# Reading an antibody interface on UPF0125 protein Q7A_2179

The surface this antibody covers on the bacterial UPF0125 protein Q7A_2179 combines strand, loop and helix. It offers both nonpolar side chains and charged ones, and here we follow a ranked series of antibody Fv variants across it. Every binding effect described below is a computational prediction, and the structures too are computed rather than measured.

Target sequence: MEHVNSELITVEVAYALPDEQVILSLEVPDKTSVEQAIKRSGILERYPQINLETDKVGIFGKICKLNATLSPKDRIEIYRPLIADPKESRRQKAEMEKKNKTAEAASD

Starting antibody: VH: QVQLVQSGAEVKKPGASVKVSCKAFGYISTDDAIHWVRQAPGQGLEWVGWINPDSGYTNYAQKFQGRVTMTRDTSISTAYMELSRLRSDDTAVYYCARFNNARGAFDIWGQGTMVTVSS VL: DIQMTQSPSSVSASVGDRVTIACRASESIGYSLNWYQQRPGKAPQLLIYIASHLESGVPSRFSGSGSGTDFTLTINSLQPEDFATYYCQQALSLPFTFGGGTKLEIK

Folding the sequences together gives this model.
Amino acid sequence: MEHVNSELITVEVAYALPDEQVILSLEVPDKTSVEQAIKRSGILERYPQINLETDKVGIFGKICKLNATLSPKDRIEIYRPLIADPKESRRQKAEMEKKNKTAEAASD
Amino acid sequence: QVQLVQSGAEVKKPGASVKVSCKAFGYISTDDAIHWVRQAPGQGLEWVGWINPDSGYTNYAQKFQGRVTMTRDTSISTAYMELSRLRSDDTAVYYCARFNNARGAFDIWGQGTMVTVSS
Amino acid sequence: DIQMTQSPSSVSASVGDRVTIACRASESIGYSLNWYQQRPGKAPQLLIYIASHLESGVPSRFSGSGSGTDFTLTINSLQPEDFATYYCQQALSLPFTFGGGTKLEIK
């Protein structure tokens, strides 16, 4: 009897929002790619704003490619785009304008 | 050890509605969902939609959008599927099934509920 | 939507035969392919998940293989209780979709 049974590994797919973190646990075959695990996890249906063509992914804080293969107990992290808080963006812009005004005043 | 038990067969006229129940005995993980799958006589299996029994979140197949509503009553561990504006081609056995998200499969099925739509 | 094409639609075989059923996905589904057995008048039952892993209590004469778009279910040494309809199902993305079924008839 020839059964081709790949060893299953348990991995997690995580997506962090400002006020919650979602972690989904799933079984996948050894050598499953990051992309396949993300798709199988159901996280893309839950969060349609995720776009794997533009959003970065990583394993334990290290950026990886979607075709990277997984190891047992890996946690895939899907990162939000770095979108500045409107208040933070206004604050940063104001600081840049303040620096520019200070430089202009010094030349006077 | 999880078991799904569905309500009994229904006979309906076109234009009516039907509500099928699916009572769960045993534990269903918060990551899992109850899905509804139907099978017309002599035909294959067709996915209808799903509900998370803990949160109440739902998603429906496009062909049923606007005619199907899935709900649950957590106090009695029961999920419901209601299909409105019935027509004869809705005649089918309606199954509820647990999708085990970790394993990625329907590992527990209800016994099915026959819904017959006829004049 | 991911379409699942299953062949043959029916097969007639004898006890002891080897039967192979094919399932093809319209796009890659990796290993996210399940097989169900449905006996007449009964609900489907999970047979194989993740392409090749047998559900608890399923006899070892059943095996699954494949990945991507092409998958097979094999029954070695067919038994009388294997008379049923078999369905493949992709579990990668909603809506979940099933093959059209293969009715296995015992001669």

Numbering runs sequentially along each chain, with no antibody scheme applied. Antibody residues are marked heavy-chain or light-chain. Each candidate is built on the best design so far, called the baseline, and is compared with it.

## The light-chain loops

Q: Light-chain Ile29 grazes target Gln36, while light-chain Leu92 rests against target Lys39 and Arg40. Should we expect p.Ile29Asn/p.Leu92Ser to boost binding?

A: No, expect a steep decline, so the baseline stays. The candidate cannot be placed reliably on the target. Losing the leucine's packing is a plausible cause, but the effects of the two changes cannot be separated.

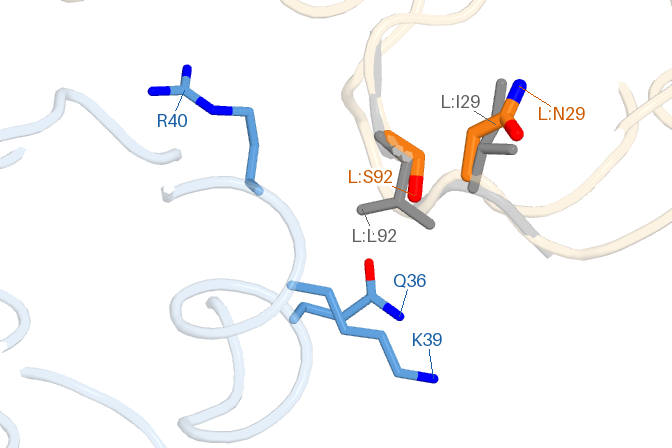
Light-chain p.Ile29Asn/p.Leu92Ser is laid onto the earlier pose, with old side chains in gray, new ones in orange, and target Gln36, Lys39 and Arg40 in blue. Only one of the repeated predictions is pictured each time, with dashes for its possible hydrogen bonds; some don't hold up in repeat predictions, and the text doesn't count them.

Q: Light-chain Ser52 just reaches target Asn5. Is p.Ser52Ala predicted to give the target a stronger partner?

A: No, an equivalent one is predicted, and serine stays. Alanine brushes the same residue, suggesting that the hydroxyl contributes little here.

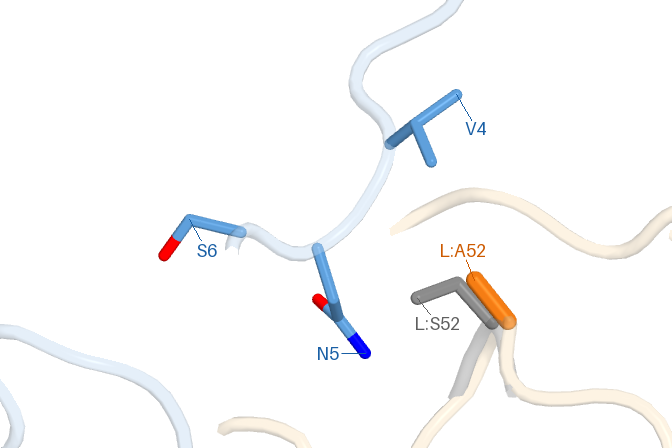
Light-chain p.Ser52Ala is shown with target Val4, Asn5 and Ser6.

Q: Light-chain Tyr31 lies against target Pro29. Is the p.Tyr31Phe candidate expected to bind less well than the baseline?

A: No, it is expected to bind better, and it becomes the baseline. Phenylalanine keeps the proline contact, a pairing that generally suits aromatic rings. The contacts do not explain why removing the hydroxyl helps.

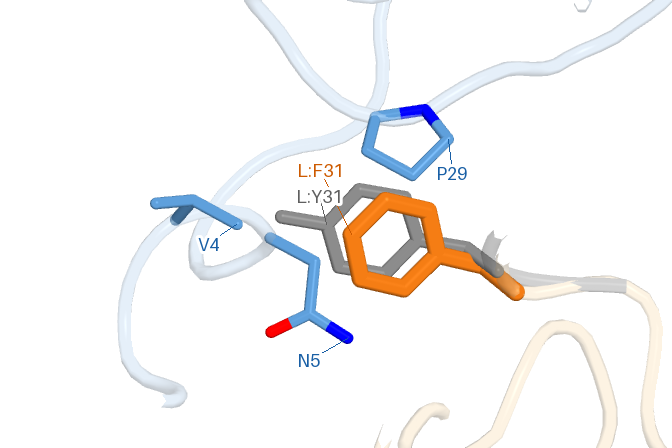
Light-chain p.Tyr31Phe is shown with target Val4, Asn5 and Pro29.

Q: Light-chain His53 sits against target Asn5 and Leu8. Should we expect a binding boost from p.His53Tyr?

A: No, expect a large decline, and histidine stays. No dependable bound arrangement emerges. The longer tyrosine may not fit, though there are no reliable contacts to confirm that.

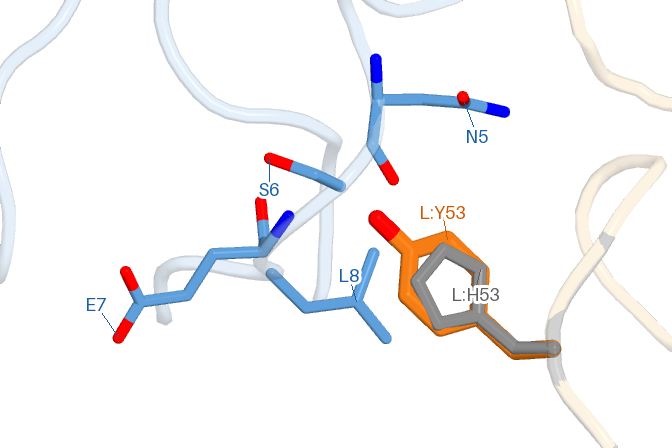
Light-chain p.His53Tyr is laid onto the earlier pose beside target Asn5, Ser6, Glu7 and Leu8.

## Around target Arg40 and Glu45

Q: Heavy-chain Asn101 hydrogen-bonds through its backbone to target Arg40, and through its side chain to the backbone of target Ser41. Does p.Asn101Ser make a stronger predicted partner?

A: No, the prediction is a much weaker one, so asparagine stays. Serine keeps the backbone bond but loses the link to target Ser41, probably because it cannot reproduce the amide's reach and geometry.

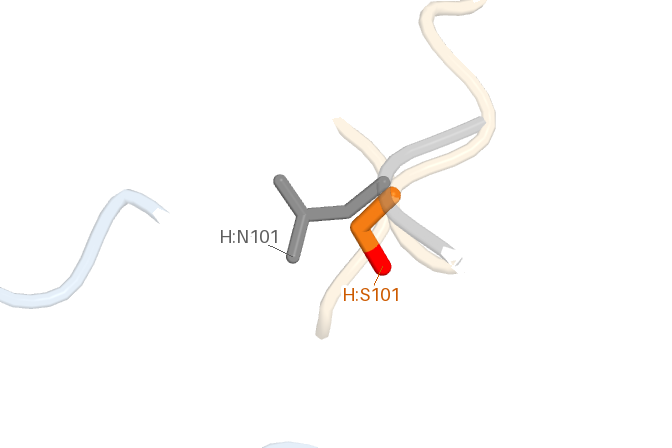
Heavy-chain p.Asn101Ser is shown with the earlier antibody laid onto the candidate's pose and no target residues drawn.

Q: Light-chain Ser32 makes only glancing contact with target Arg40. Does p.Ser32Phe weaken predicted binding?

A: No, predicted binding improves, and the change is carried forward. The ring settles against target Val28, Pro29, Thr32, Gln36 and Arg40. That arginine also gains a hydrogen bond from heavy-chain Asn101 and packing from light-chain Leu92. Phenylalanine likely fills a space between the target's strand and helix that serine leaves open.

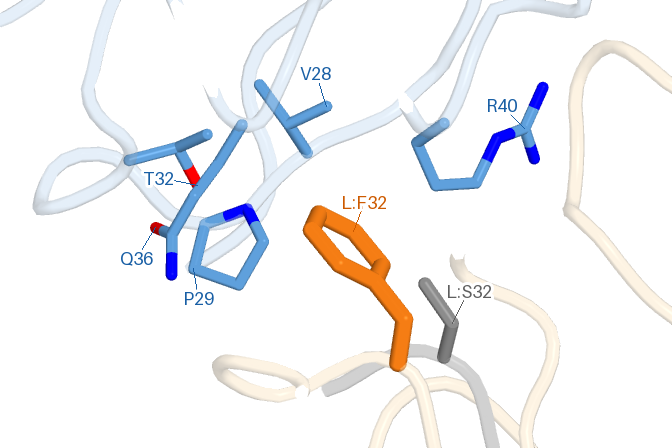
Light-chain p.Ser32Phe is shown with target Val28, Pro29, Thr32, Gln36 and Arg40.

Q: Heavy-chain Arg103 skims target Glu27 and Arg40, and light-chain Leu94 leans on target Glu45. Should we expect p.Arg103Tyr/p.Leu94Arg to boost binding?

A: Yes, a boost is predicted, and both changes join the baseline. Heavy-chain Tyr103 lies against target Glu27 and hydrogen-bonds through its backbone to target Arg40. Light-chain Arg94 keeps the contact with target Glu45, now joined by heavy-chain Asn59.

Nearby, light-chain Leu92 trades its packing against target Arg40 for a backbone-to-backbone bond and reaches target Gln36, while heavy-chain Asn101 loses its recently gained bond. Closer packing and a positive charge near the glutamate could each help, but neither change can take the credit alone.

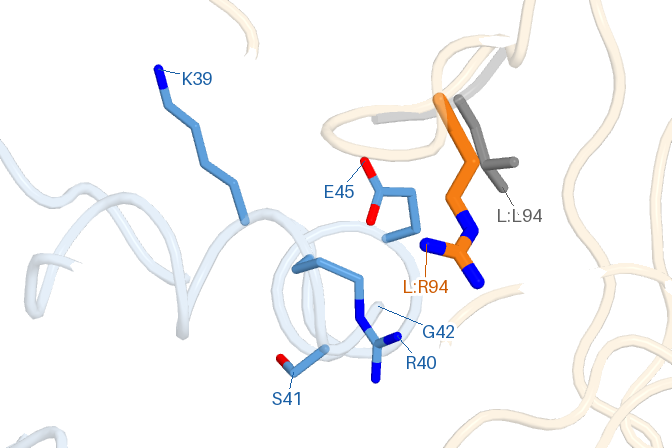
Light-chain p.Leu94Arg is shown with target Lys39, Arg40, Ser41, Gly42 and Glu45.

Q: Heavy-chain Ser55 has no lasting target contact, while heavy-chain Asn101 bonds to target Arg40 and Ser41. Is p.Ser55Phe/p.Asn101Asp expected to make a stronger partner?

A: No, a far weaker one is expected, and neither change is kept. The phenylalanine only brushes target Glu20, Arg46 and Tyr47, and the aspartate lacks the bond to target Ser41. The antibody shifts, and heavy-chain Tyr57 and Asn59 lose hold of target Glu45. Losing the asparagine's amide would fit the earlier serine result, although the added ring may also matter.

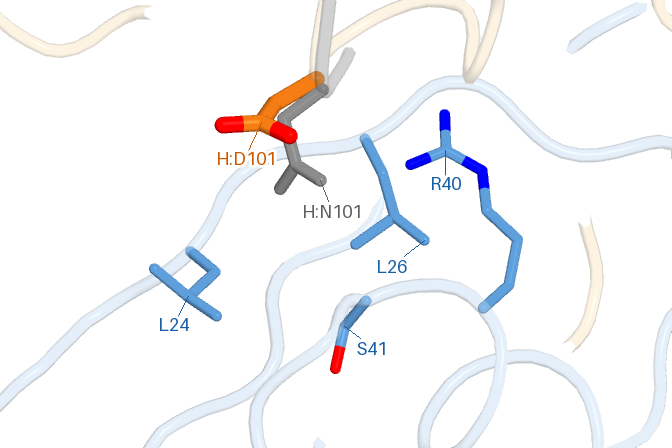
Heavy-chain p.Asn101Asp is shown with target Leu24, Leu26, Arg40 and Ser41.

Q: Light-chain Phe31 now contacts target Pro29 and Lys31, and light-chain Arg94 contacts target Glu45. Is p.Phe31Tyr/p.Arg94Leu predicted to bind less well?

A: Yes, predicted binding falls, so the baseline holds. The new residues still meet target Pro29 and Glu45, but not Lys31, and the pose moves. Target Gln36 swaps light-chain Leu92 for light-chain Phe32, heavy-chain Asn59 leaves target Glu45, and heavy-chain Tyr103 loses its backbone bond. Either change might drive this rearrangement.

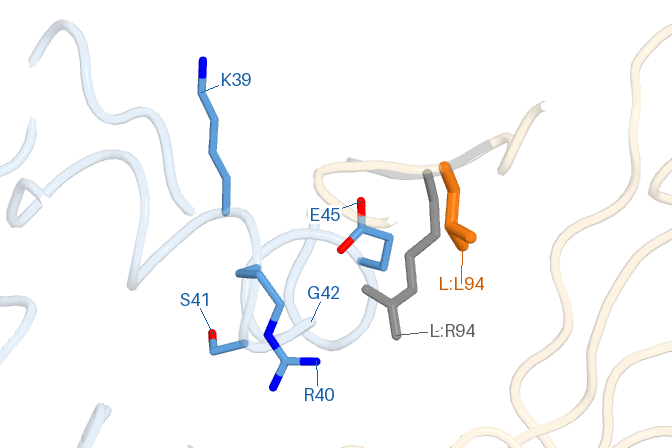
Light-chain p.Arg94Leu is shown with target Lys39, Arg40, Ser41, Gly42 and Glu45.

## The patch around target Pro29

Q: Light-chain Phe32 nestles against target Val28, Pro29, Thr32 and Arg40. Should we expect p.Phe32Leu to boost binding?

A: No, expect a sharp decline, and phenylalanine stays. Leucine reaches only target Arg40, and the backbone bond from heavy-chain Tyr103 disappears. Being hydrophobic is apparently not enough, as this space seems to need the breadth of a ring.

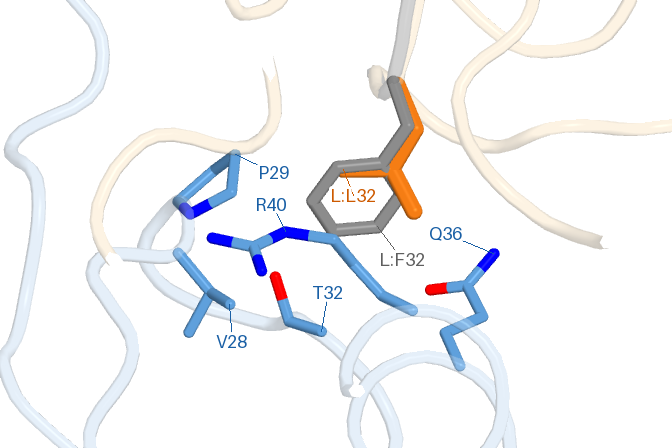
Light-chain p.Phe32Leu is shown with target Val28, Pro29, Thr32, Gln36 and Arg40.

Q: Light-chain Ile50 presses against target Leu8 and Pro29. Does p.Ile50Met give the target a stronger predicted partner?

A: No, a much weaker one is predicted, so isoleucine stays. Methionine keeps those contacts and even adds target Glu27 and Val28, while heavy-chain Tyr103 loses its backbone bond. The contacts do not readily explain so large a drop. Perhaps a compact, branched side chain fits better than a long, flexible one.

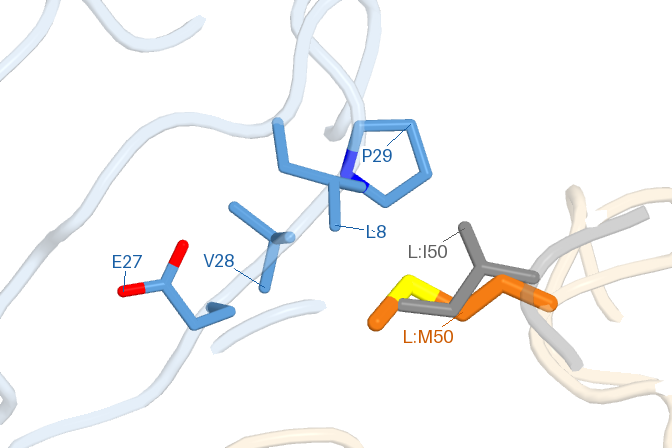
Light-chain p.Ile50Met is shown with target Leu8, Glu27, Val28 and Pro29.

Q: Light-chain Phe32 spans target Val28, Pro29, Thr32 and Arg40. Is the p.Phe32Asp candidate expected to bind less well?

A: Yes, far less well in the prediction, and it is set aside. Aspartate forms a salt bridge with target Arg40 but gives up the ring's other contacts. The pose shifts, heavy-chain Tyr103 and light-chain Leu92 lose their backbone bonds to that arginine, and the leucine also leaves target Gln36. A charge pair seems unable to replace broad nonpolar packing.

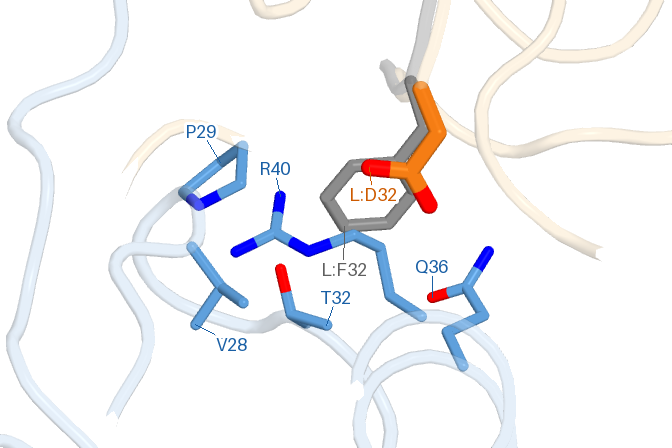
Light-chain p.Phe32Asp is shown with target Val28, Pro29, Thr32, Gln36 and Arg40.

Q: Light-chain Phe31 rests on target Pro29 and Lys31. Should we expect p.Phe31Val to boost binding?

A: No, expect a decline, leaving the baseline as it is. Valine touches the proline but misses the lysine, and heavy-chain Asn59 slips off target Glu45. The smaller side chain probably covers the proline less fully than a ring does.

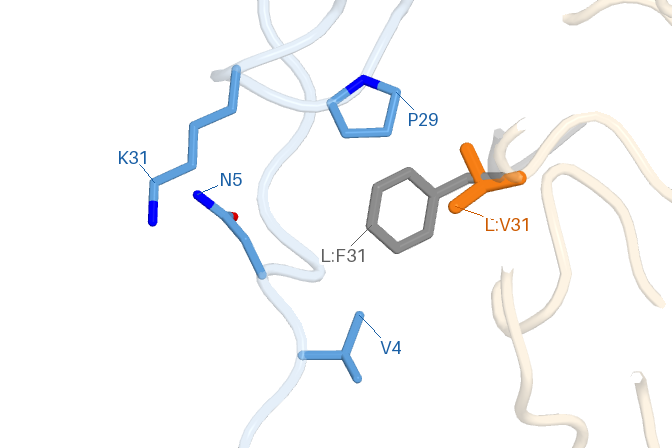
Light-chain p.Phe31Val is shown with target Val4, Asn5, Pro29 and Lys31.

Q: Starting again from light-chain Phe31 against target Pro29 and Lys31, is p.Phe31Tyr alone predicted to make a stronger partner?

A: No, an equivalent one is predicted, and phenylalanine stays. Tyrosine keeps the proline contact, though the lysine contact and the backbone bond from heavy-chain Tyr103 are lost. Phenylalanine's earlier advantage thus seems to depend on its surroundings. This also suggests that light-chain p.Arg94Leu contributes to the decline when the two changes are paired.

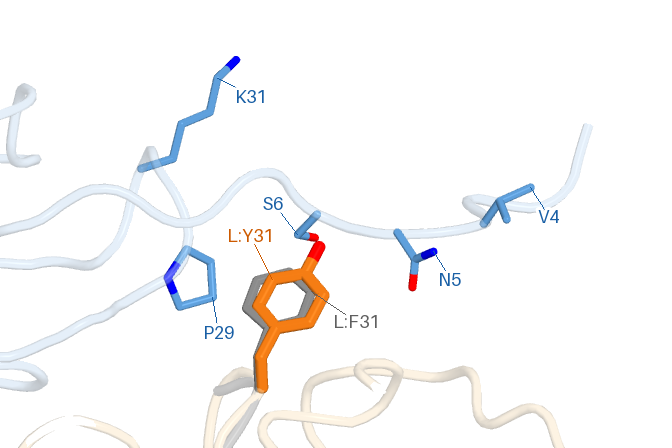
Light-chain p.Phe31Tyr is shown with target Val4, Asn5, Ser6, Pro29 and Lys31.

## The helical face, from target Gln36 to Arg46

Q: Light-chain Arg94 lies alongside target Glu45. Is the p.Arg94Gln candidate predicted to bind less well?

A: No, it is predicted to bind about as well, and arginine stays. Glutamine keeps the contact, although heavy-chain Asn59 loses its packing and heavy-chain Tyr103 its backbone bond. A long polar side chain may be enough here, even without a charge.

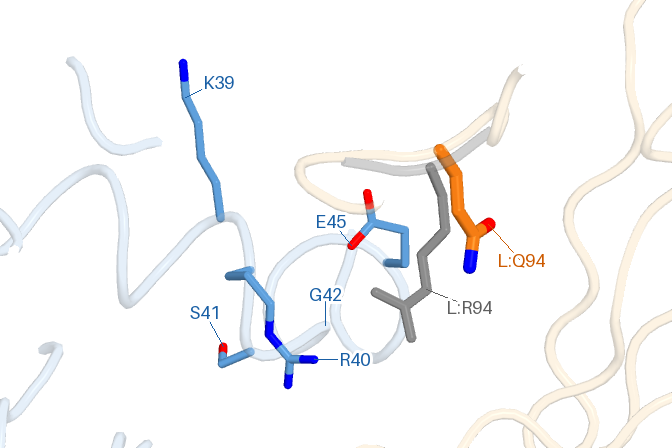
Light-chain p.Arg94Gln is shown with target Lys39, Arg40, Ser41, Gly42 and Glu45.

Q: Light-chain Phe31 covers target Pro29 and Lys31. Light-chain Leu92 meets target Gln36 and Lys39 and bonds backbone to backbone with target Arg40. Should we expect p.Phe31His/p.Leu92Thr to boost binding?

A: No, expect a large decline, and neither change is kept. Histidine retains only the proline contact, and threonine scarcely reaches target Lys39 and Arg40. In the shifted pose, target Glu45 gains a salt bridge to light-chain Arg94 but loses heavy-chain Asn59. Reduced nonpolar packing at either changed position could be responsible.

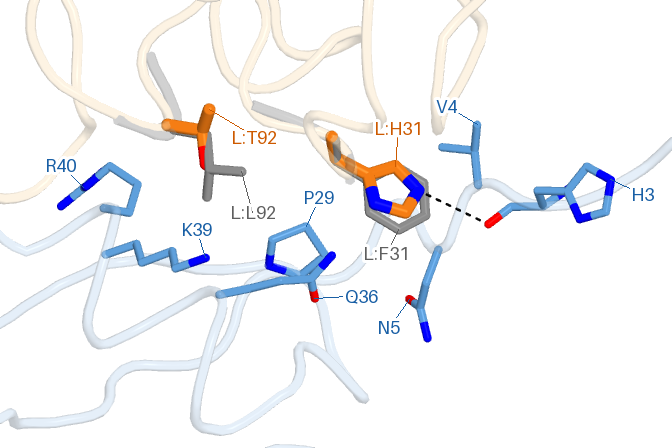
Light-chain p.Phe31His/p.Leu92Thr is shown with target residues including Pro29, Gln36, Lys39 and Arg40.

Q: Heavy-chain Ser55 makes no consistent contact, while heavy-chain Tyr57 lies against target Glu45 and Arg46 and hydrogen-bonds to the glutamate's backbone. Does p.Ser55Thr/p.Tyr57Leu make a stronger predicted partner?

A: No, the prediction is an equivalent one, so the baseline stands. Threonine grazes target Arg46, and leucine rests against it. The tyrosine's hold on target Glu45 goes, as do the heavy-chain Asn59 contact and the heavy-chain Tyr103 backbone bond. A new salt bridge from light-chain Arg94 to target Glu45 may compensate.

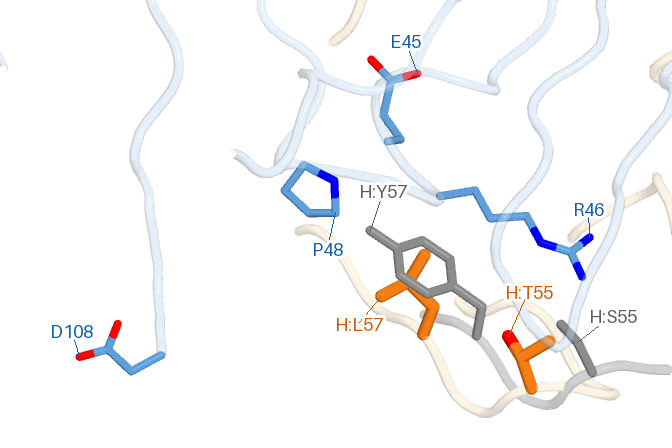
Heavy-chain p.Ser55Thr/p.Tyr57Leu is shown with target Glu45, Arg46, Pro48 and Asp108.

## The whole interface

The best design carries light-chain p.Tyr31Phe/p.Ser32Phe/p.Leu94Arg and heavy-chain p.Arg103Tyr. It is predicted to bind far better than the start, with a confidently modelled interface.

Final antibody: VH: QVQLVQSGAEVKKPGASVKVSCKAFGYISTDDAIHWVRQAPGQGLEWVGWINPDSGYTNYAQKFQGRVTMTRDTSISTAYMELSRLRSDDTAVYYCARFNNAYGAFDIWGQGTMVTVSS VL: DIQMTQSPSSVSASVGDRVTIACRASESIGFFLNWYQQRPGKAPQLLIYIASHLESGVPSRFSGSGSGTDFTLTINSLQPEDFATYYCQQALSRPFTFGGGTKLEIK

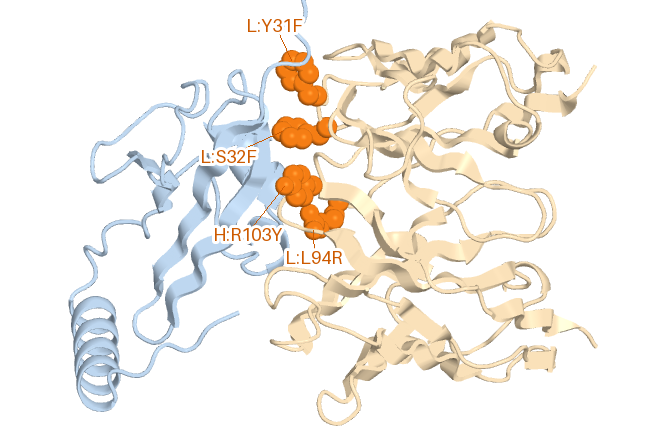
The final complex shows the target in pale blue and the antibody in pale orange, with side chains that differ from the start as orange spheres.

Around target Pro29, the predictions favor well-fitted nonpolar packing. That means phenylalanine at light-chain 32, phenylalanine or tyrosine at light-chain 31, and isoleucine at light-chain 50, with light-chain His53 beside target Leu8.

Around target Arg40 and Ser41, they favor the hydrogen-bonding amide of heavy-chain Asn101. Light-chain Leu92 and heavy-chain Tyr103 also look worth keeping, though that evidence comes from paired changes, and the tyrosine's backbone bond can vanish without a predicted cost. The region near target Glu45 is more forgiving, accepting arginine or glutamine at light-chain 94 and the threonine and leucine pair at heavy-chain 55 and 57.

The predictions argue against shrinking the rings at light-chain 31 and 32, placing methionine at light-chain 50 or tyrosine at light-chain 53, and removing the amide at heavy-chain 101. They also argue against giving up the broad packing of light-chain Phe32 for a salt bridge to target Arg40.